# Side-chain changes in a minibinder against a YceI family protein

Target, a YceI family protein from Paenalcaligenes (possibly one domain of it): MNKNLIASLVLSALSFTSLAANYTSFVENESEVKFAYKQMGVSLDGEFSEFNGSLSFDTEKPESAHATITVPLASIDTGSDEGNEEVAGKSWFNINDFPVASFETTRIQANDDQTFLVTGNLNIKGTSKEIEFPATFNENGNKGTFKGEFIIQRGDYAVGEGSWAKYDIVANDVTIAFSLTATSN

Starting binder, 64 residues: MPPKGFKNVLMIRISNKKIPEKFLENLKDIKVGEPDYWVAESGKVYPIKLEILEDGTLNIYLDL

The predicted pose of the binder on its target:
């Protein structure tokens, strides 16, 4: 009996074995929620320093995944103290009445290459709208990171009313970029 | 102070020494301390006045 046939069979079995993982929690300090906006023709970046979420993601049943994300709006950093104060006010987020933005998945479509098409409801300032965007997932040990990017129109959520609804000054488009690290057990 | 003759004033205030260089570069051709005009990406023209205070604060007044 040739030893090469036994070694080849063992290597083939090990090479094709995939480890299942069930991701159930986010790691906030290894995660980022960022945004980009344009003011008077200048591209600027900001971020939210806090979020909370729930996650159910079984790598063997990826299309059964579910996530909720909430972002305390007071955690915003627009890049300036004046910007932070302004967006907290009634014309913008009105955080006294609407302290969080939230997203909840409604549909996950998985591709073969660990990319996903995510559909869910984004709620800002009391307005809920369905959005759809691509995301990727990359594993490293017992952790995995979801990354994606999408554009919203702030006017659809009444964020920046009155003089601020002149989109020449602060553009209507806001790009959201996220990197959310999760752990498996 | 809002410029005389501006009717619907929007003021943007940046009160630290870390005024984004992109802002200053974008506004480099606009006069400081007197009224001028700013052209938005839409092509619309807005009366503008820039003020730079002694502490480095930038005030931008726009007439909407």
């Amino acid at each position: 009996m040739n030893k090469n046939l036994i070694a080849s069979l063992v290597l083939s079995a090990l090479s094709f074995t995939s480890l299942a993982a069930n991701y159930t929690s986010f790691v906030e300090n290894e995660s980022e929620v960022k945004f980009a906006y344009k003011q008077m023709g200048v591209s600027l970046d900001g971020e939210f320093s806090e979020f909370n979420g729930s996650l159910s993601f079984d790598t063997e049943k990826p299309e059964s995944a579910h996530a909720t994300i909430t972002v305390p709006l007071a955690s915003i950093d627009t890049g300036s103290d004046e910007g932070n104060e302004e967006v907290a006010g009634k014309s913008w987020f009105n955080i006294n009445d609407f302290p969080v933005a939230s997203f909840e998945t409604t549909r996950i479509q998985a591709n073969d290459d660990q990319t996903f098409l995510v559909t869910g409801n984004l709620n800002i300032k009391g307005t809920s709208k369905e959005i759809e965007f691509p995301a990727t997932f990359n594993e490293n040990g017992n952790k995995g990171t979801f990354k994606g990017e999408f554009i919203i129109q702030r006017g659809d959520y009444a964020v920046g009313e009155g003089s601020w609804a002149k989109y020449d000054i602060v553009a209507n488009d806001v790009t959201i970029a996220f990197s959310l690290t999760a752990t498996s057990n | 102070m809002p410029p005389k003759g501006f009717k619907n004033v929007l003021m943007i205030r940046i009160s630290n020494k870390k005024i984004p260089e992109k802002f200053l570069e974008n506004l480099k051709d606009i006069k400081v301390g007197e009224p001028d005009y700013w052209v938005a990406e839409s092509g619309k023209v807005y009366p503008i006045k820039l003020e730079i205070l002694e502490d480095g604060t930038l005030n931008i007044y726009l007439d909407l």

The site centers on target residues K38 to L44, two stretches of strand joined by a loop at M40 and G41. The binder also reaches the target's G79 to E82 segment, helical S163 and W164, and a loop carrying K166, D168 and I169. It faces this mix of greasy and charged groups with its strands, a helix and several loops.

All structures here are computed, and every shift in binding is a prediction that no experiment has checked. Each variant is compared with the parent sequence, meaning the best design up to that point.

## 1. I30V

It seems that I30V, placed in the parent sequence, is inconsequential for predicted binding. The change trims a methyl group from a binder loop residue that has no steady target contact in either form. Elsewhere, binder P20 loses its contact with target L44 at no apparent cost. The parent stays.

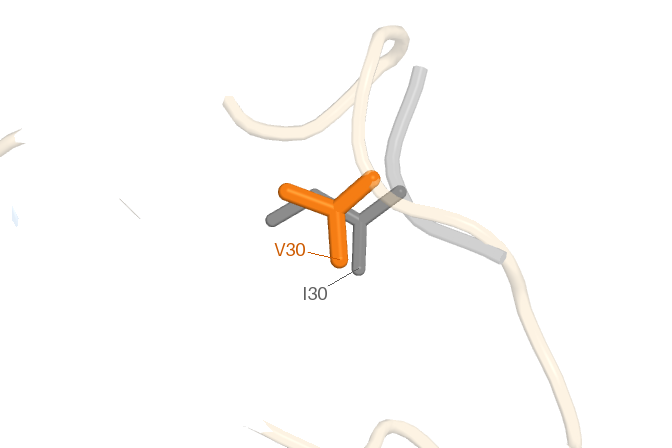
The I30V change, with no target residue near enough to draw; in the close-ups, old side chains are gray, new ones orange and target residues blue. Each close-up shows one of several predicted models, with close polar atoms joined by dashes; the text follows the consensus of the predictions, so the two can differ.

## 2. R13Y

R13Y seems not to matter for modelled binding. On the binder's first strand, arginine packs against target E82 without a salt bridge, and tyrosine does the same. The positive charge therefore appears dispensable, and the parent is kept.

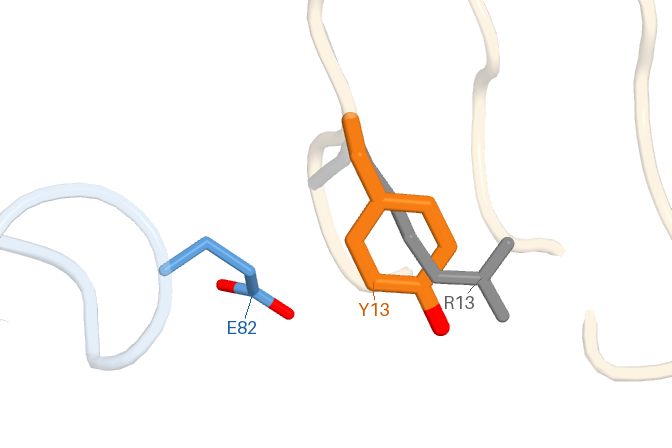
R13Y with target E82.

## 3. L27A+Y46A+I60T

L27A+Y46A+I60T renders the binder far less sticky in the prediction, which no longer places it reliably on the target. In the parent, binder L27 on the helix grazes target M40, and binder I60 on the fourth strand packs against it. Binder Y46, on the third strand, lies against target D168 and hydrogen-bonds to it.

The changes remove hydrophobic bulk around the methionine and a hydroxyl suited to the aspartate, and they may also loosen the binder's fold. No single one can be blamed, and all are dropped.

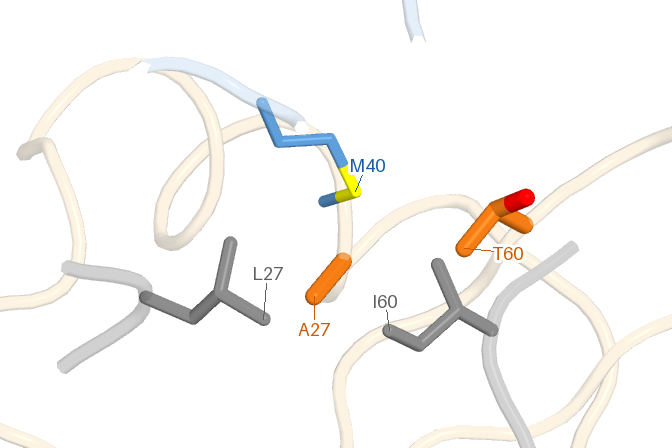
I60T and L27A with target M40.

## 4. S15P+W38Q+A40M

Placed in the parent sequence, S15P+W38Q+A40M is predicted to be strongly unfavorable. Binder S15, in a loop, has a backbone hydrogen bond to target E82; proline, which lacks an amide hydrogen, rests on target S80 instead. On the second strand, binder W38 covers target M40 and I169, whereas glutamine only brushes that methionine. The new methionine at binder position 40 touches target M40, where alanine touched target D168.

Binder N26 also loses its hold on target M40 and V42. New contacts, from binder I12 to target Q39 and M40 and from binder K18 to target G79, evidently do not compensate. Losing the large ring is a plausible cause, but it is not isolated. The variant is discarded.

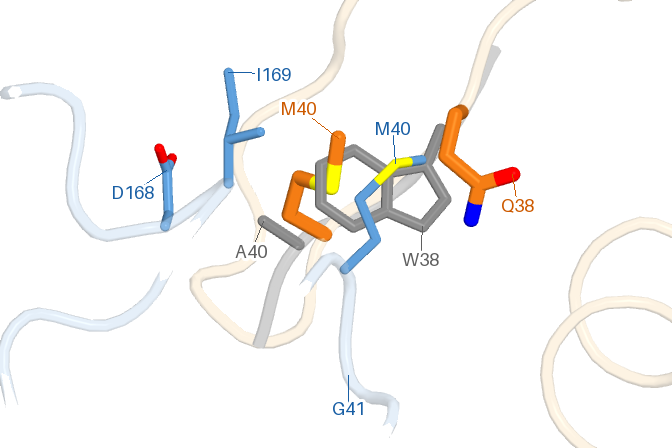
W38Q and A40M with target M40, G41, D168 and I169.

## 5. W38F+E41Y+Y46W

W38F+E41Y+Y46W seems to hurt computed binding badly, leaving no trustworthy complex to inspect. Phenylalanine offers less surface than binder W38 did to target M40 and I169. Tyrosine cannot reproduce the salt bridge from binder loop residue E41 to target K38, and tryptophan lacks the hydroxyl that binder Y46 can offer target D168.

Any of these could be responsible. Aromatic rings at all three positions are evidently not enough, and the parent stays.

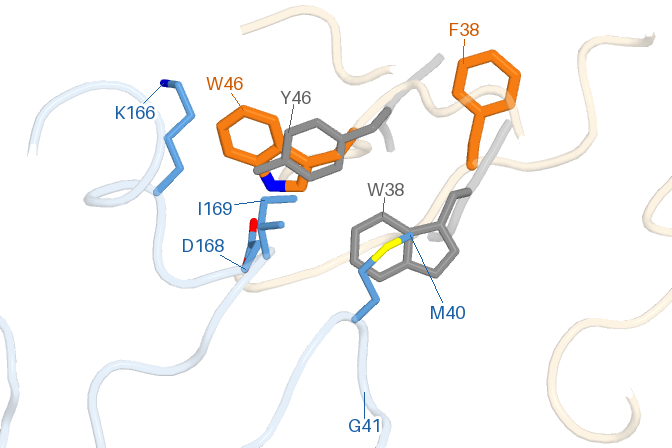
W38F and Y46W, with the variant laid onto the earlier design's pose, beside target M40, G41, K166, D168 and I169.

## 6. L10A

L10A makes the modelled binder less sticky toward the target. Leucine on the binder's first strand spans target W164 and I169, while alanine touches only W164. The backbone hydrogen bond from binder S15 to target E82 also goes, although binder I12 picks up target Q39 and M40.

As this is a single change, it suggests that the greasy patch around target W164 favors more bulk than a methyl group. Leucine is retained.

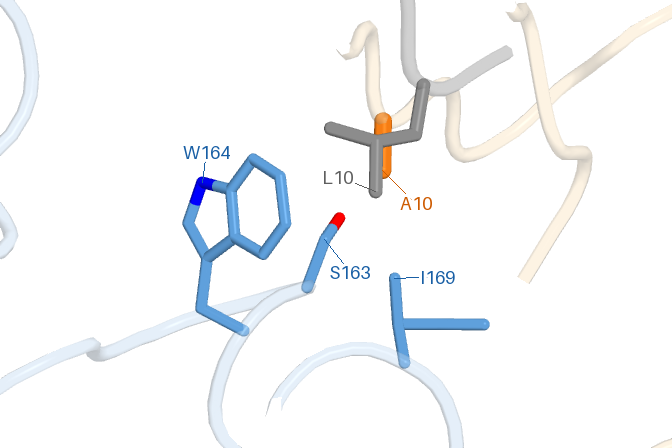
L10A with target S163, W164 and I169.

## 7. M11K+I30V+K44E

M11K+I30V+K44E appears favorable to predicted binding. Binder positions 11, on the first strand, and 30 have no steady target contact before or after. On the third strand, binder K44 only skims target D168, while glutamate forms a salt bridge with target K166, though it also sits near the like charge of D168.

Elsewhere, binder N16 gains a hydrogen bond to the backbone of target G79, binder I19 replaces P20 against target L44, and the backbone bond from binder S15 to target E82 is lost. The salt bridge is a tempting explanation, and I30V did little alone, but the credit belongs to the set. All three changes enter the parent sequence.

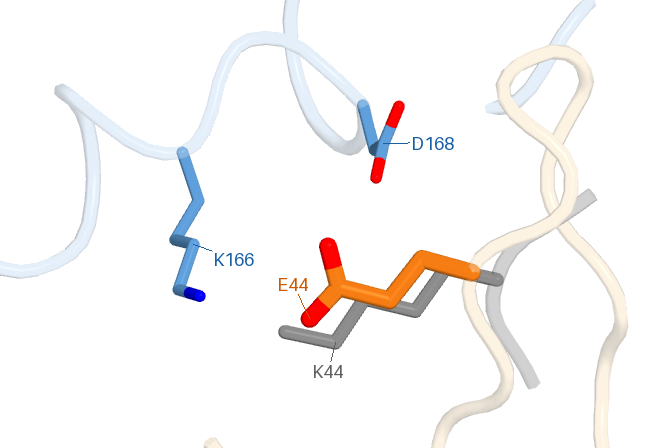
K44E with target K166 and D168.

## 8. P20V

P20V seems to help binding in the model. Neither proline nor valine at this binder helix position makes steady contact with the target in this background. However, binder S15 regains its backbone hydrogen bond to target E82, and binder I19 now packs against target G79.

The effect is probably indirect: removing proline's ring may let the start of the helix and the preceding loop settle differently. P20V is carried forward.

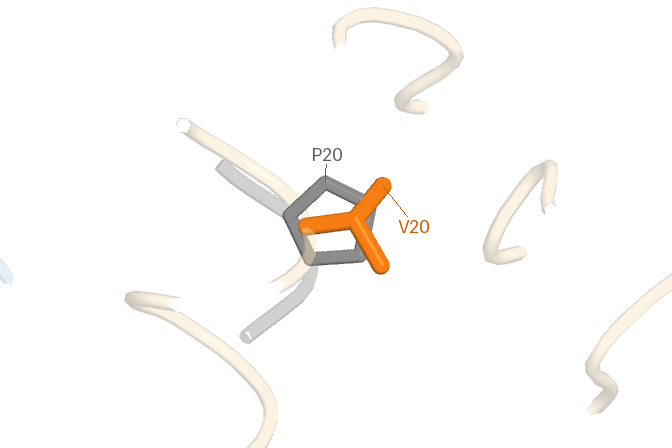
P20V, with no target residue near enough to draw.

## 9. E44N

E44N leaves the binder about as sticky as before in the prediction. In the current parent, binder E44 just grazes target D168 and no longer shows the bridge to target K166. Asparagine hydrogen-bonds to D168, while binder L10 gains target I169 and binder I19 loses target G79.

A negative charge thus seems unnecessary here, which weakens the salt-bridge explanation for variant 7. The parent keeps its glutamate.

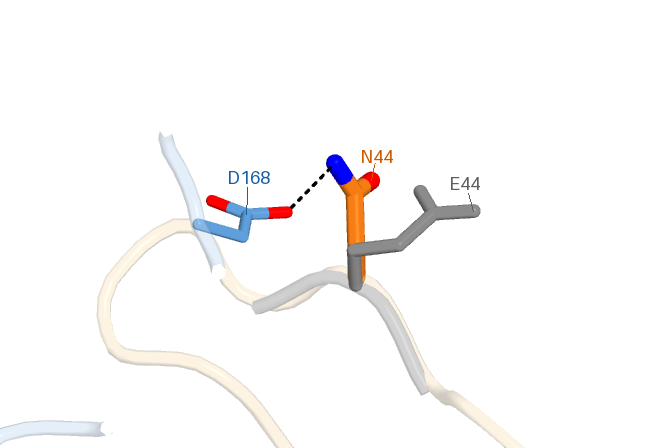
E44N with target D168.

## 10. I14R+W38N+E41V

In the parent sequence, I14R+W38N+E41V is computed to be very unfavorable, and no dependable binding arrangement emerges. Binder I14, on the first strand, makes only glancing contact with target E82, and a charged replacement could disturb local packing. Asparagine is small and polar where binder W38 covered target M40 and I169, and valine cannot pair with target K38 as binder E41 did.

As in variant 5, the tryptophan and the salt bridge go together, so their contributions cannot be separated. None of the changes is kept.

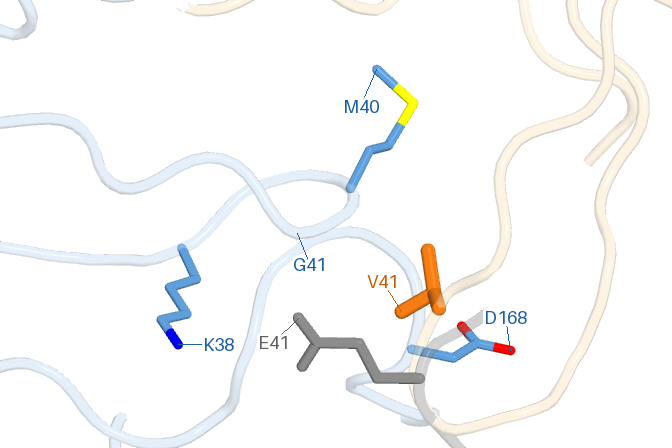
E41V with target K38, M40, G41 and D168.

## 11. K11P

K11P seems to make no real difference to predicted binding. Neither residue has a steady target contact. Proline often disrupts a strand, but the model tolerates it here, suggesting that lysine does nothing specific for the interface. The parent is unchanged.

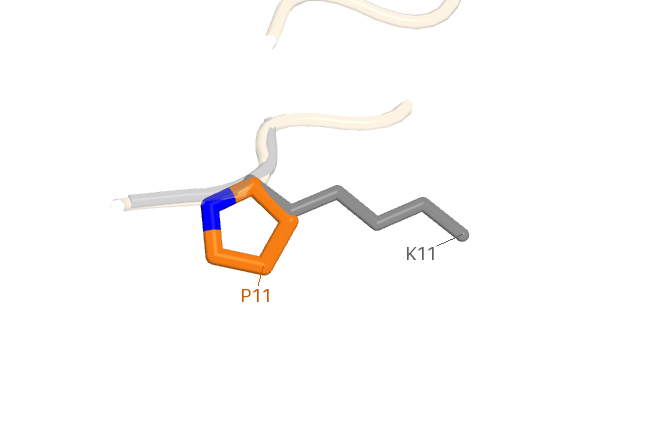
K11P, with no target residue near enough to draw.

## 12. R13K+N26K+L62I

R13K+N26K+L62I renders the modelled binder no more or less sticky. Binder K13 packs on target E82 as arginine did. On the fourth strand, binder I62 preserves leucine's contacts with target M40 and I169, and binder L10 again picks up I169.

On the helix, lysine gives up the hydrogen bond from binder N26 to the backbone of target M40, but keeps target V42 and adds G41. That bond looks replaceable, at least in this combination. The parent stays.

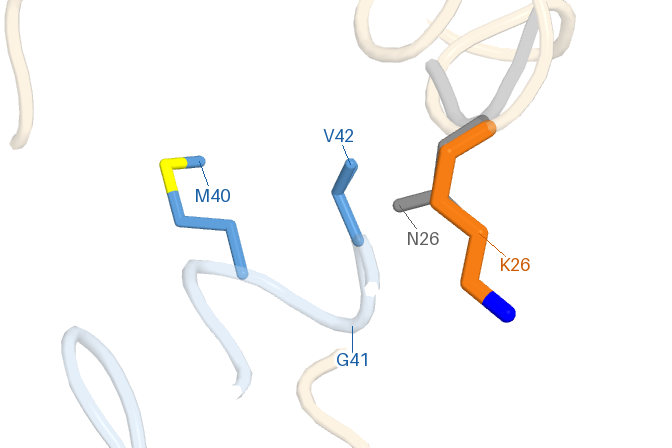
N26K with target M40, G41 and V42.

## 13. F23W

It seems that F23W is unfavorable to predicted binding. Binder F23 projects from the helix onto target Q39, V42 and L44. Tryptophan keeps Q39 and V42 but trades L44 for target M40. Binder I19 loses target G79, while binder L10 gains target I169 and binder K22 hydrogen-bonds to the backbone of target S43.

The larger ring may fit this surface less well and nudge the helix, though the contacts alone do not settle the cause. Phenylalanine is retained.

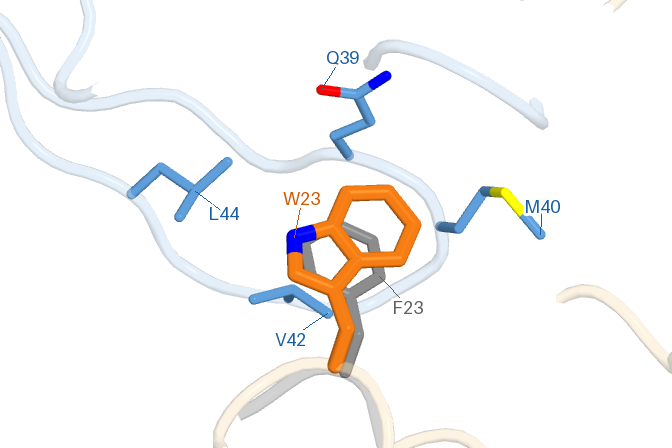
F23W with target Q39, M40, V42 and L44.

## 14. R13K

R13K on its own seems not to affect computed binding. Lysine lies against target E82 just as arginine does. Together with R13Y, this suggests that several sizable side chains can supply the contact, charged or not. Arginine stays.

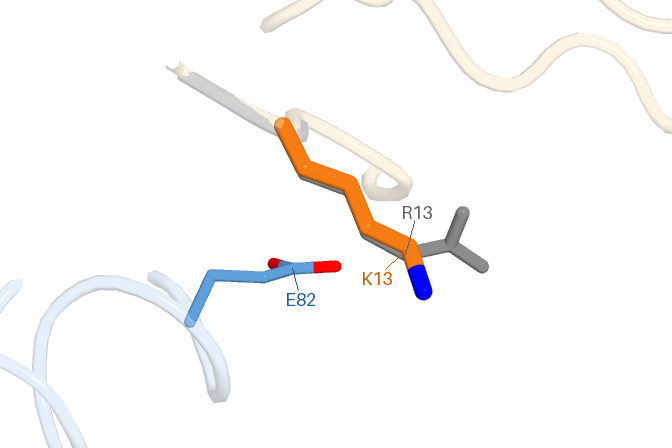
R13K with target E82.

## 15. W38Y

W38Y leaves the binder's predicted stickiness about the same. Tyrosine still packs on target M40, and it exchanges tryptophan's contact with target I169 for a hydrogen bond to the M40 backbone, which may offset the lost packing.

Tryptophan is therefore not indispensable. Glutamine, phenylalanine and asparagine appear at this position only alongside other changes, so their individual effects remain unknown. The parent keeps W38.

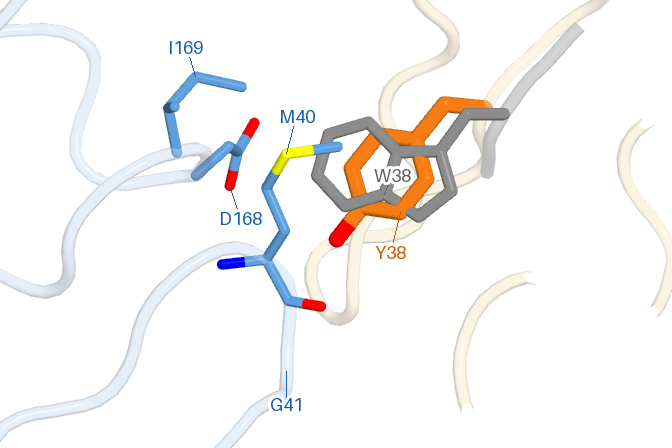
W38Y with target M40, G41, D168 and I169.

## What this target wants from a binder

The best design is variant 8, carrying M11K+P20V+I30V+K44E. It is predicted to bind far better than the starting binder, with a confidently modelled interface.

Final binder: MPPKGFKNVLKIRISNKKIVEKFLENLKDVKVGEPDYWVAESGEVYPIKLEILEDGTLNIYLDL

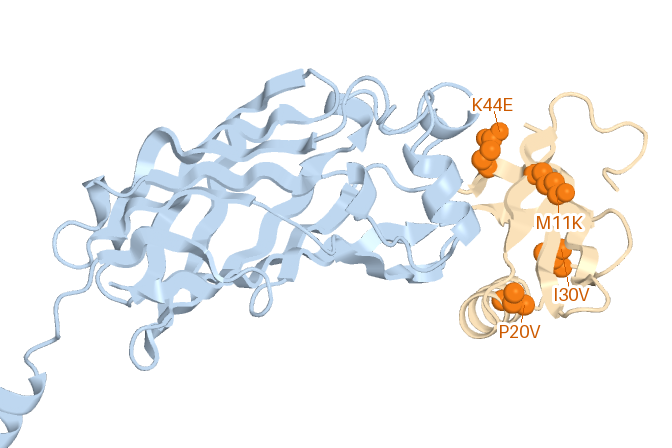
The whole final complex, with the target pale blue, the binder pale orange and the side chains that differ from the start as orange spheres.

The predictions favor hydrophobic cover over target M40 and I169, supplied by binder W38, I60 and L62. Tyrosine serves at 38, and isoleucine is tolerated at 62 in the one combination tried. The clearest single-change preferences are leucine over alanine at binder position 10, against target W164; phenylalanine over tryptophan at 23, against target Q39, V42 and L44; and valine over proline at 20, probably acting through nearby residues.

Around these, the best model pairs binder E41 with target K38, and hydrogen-bonds binder S42 and Y46 to target D168 and binder S15 to target E82. Keeping these polar partners is prudent, although none is changed alone. Binder positions 11, 13, 30 and 44 appear more forgiving.

The predictions argue most strongly against combinations that reduce the cover on target M40 while removing a polar contact to target K38, E82 or D168.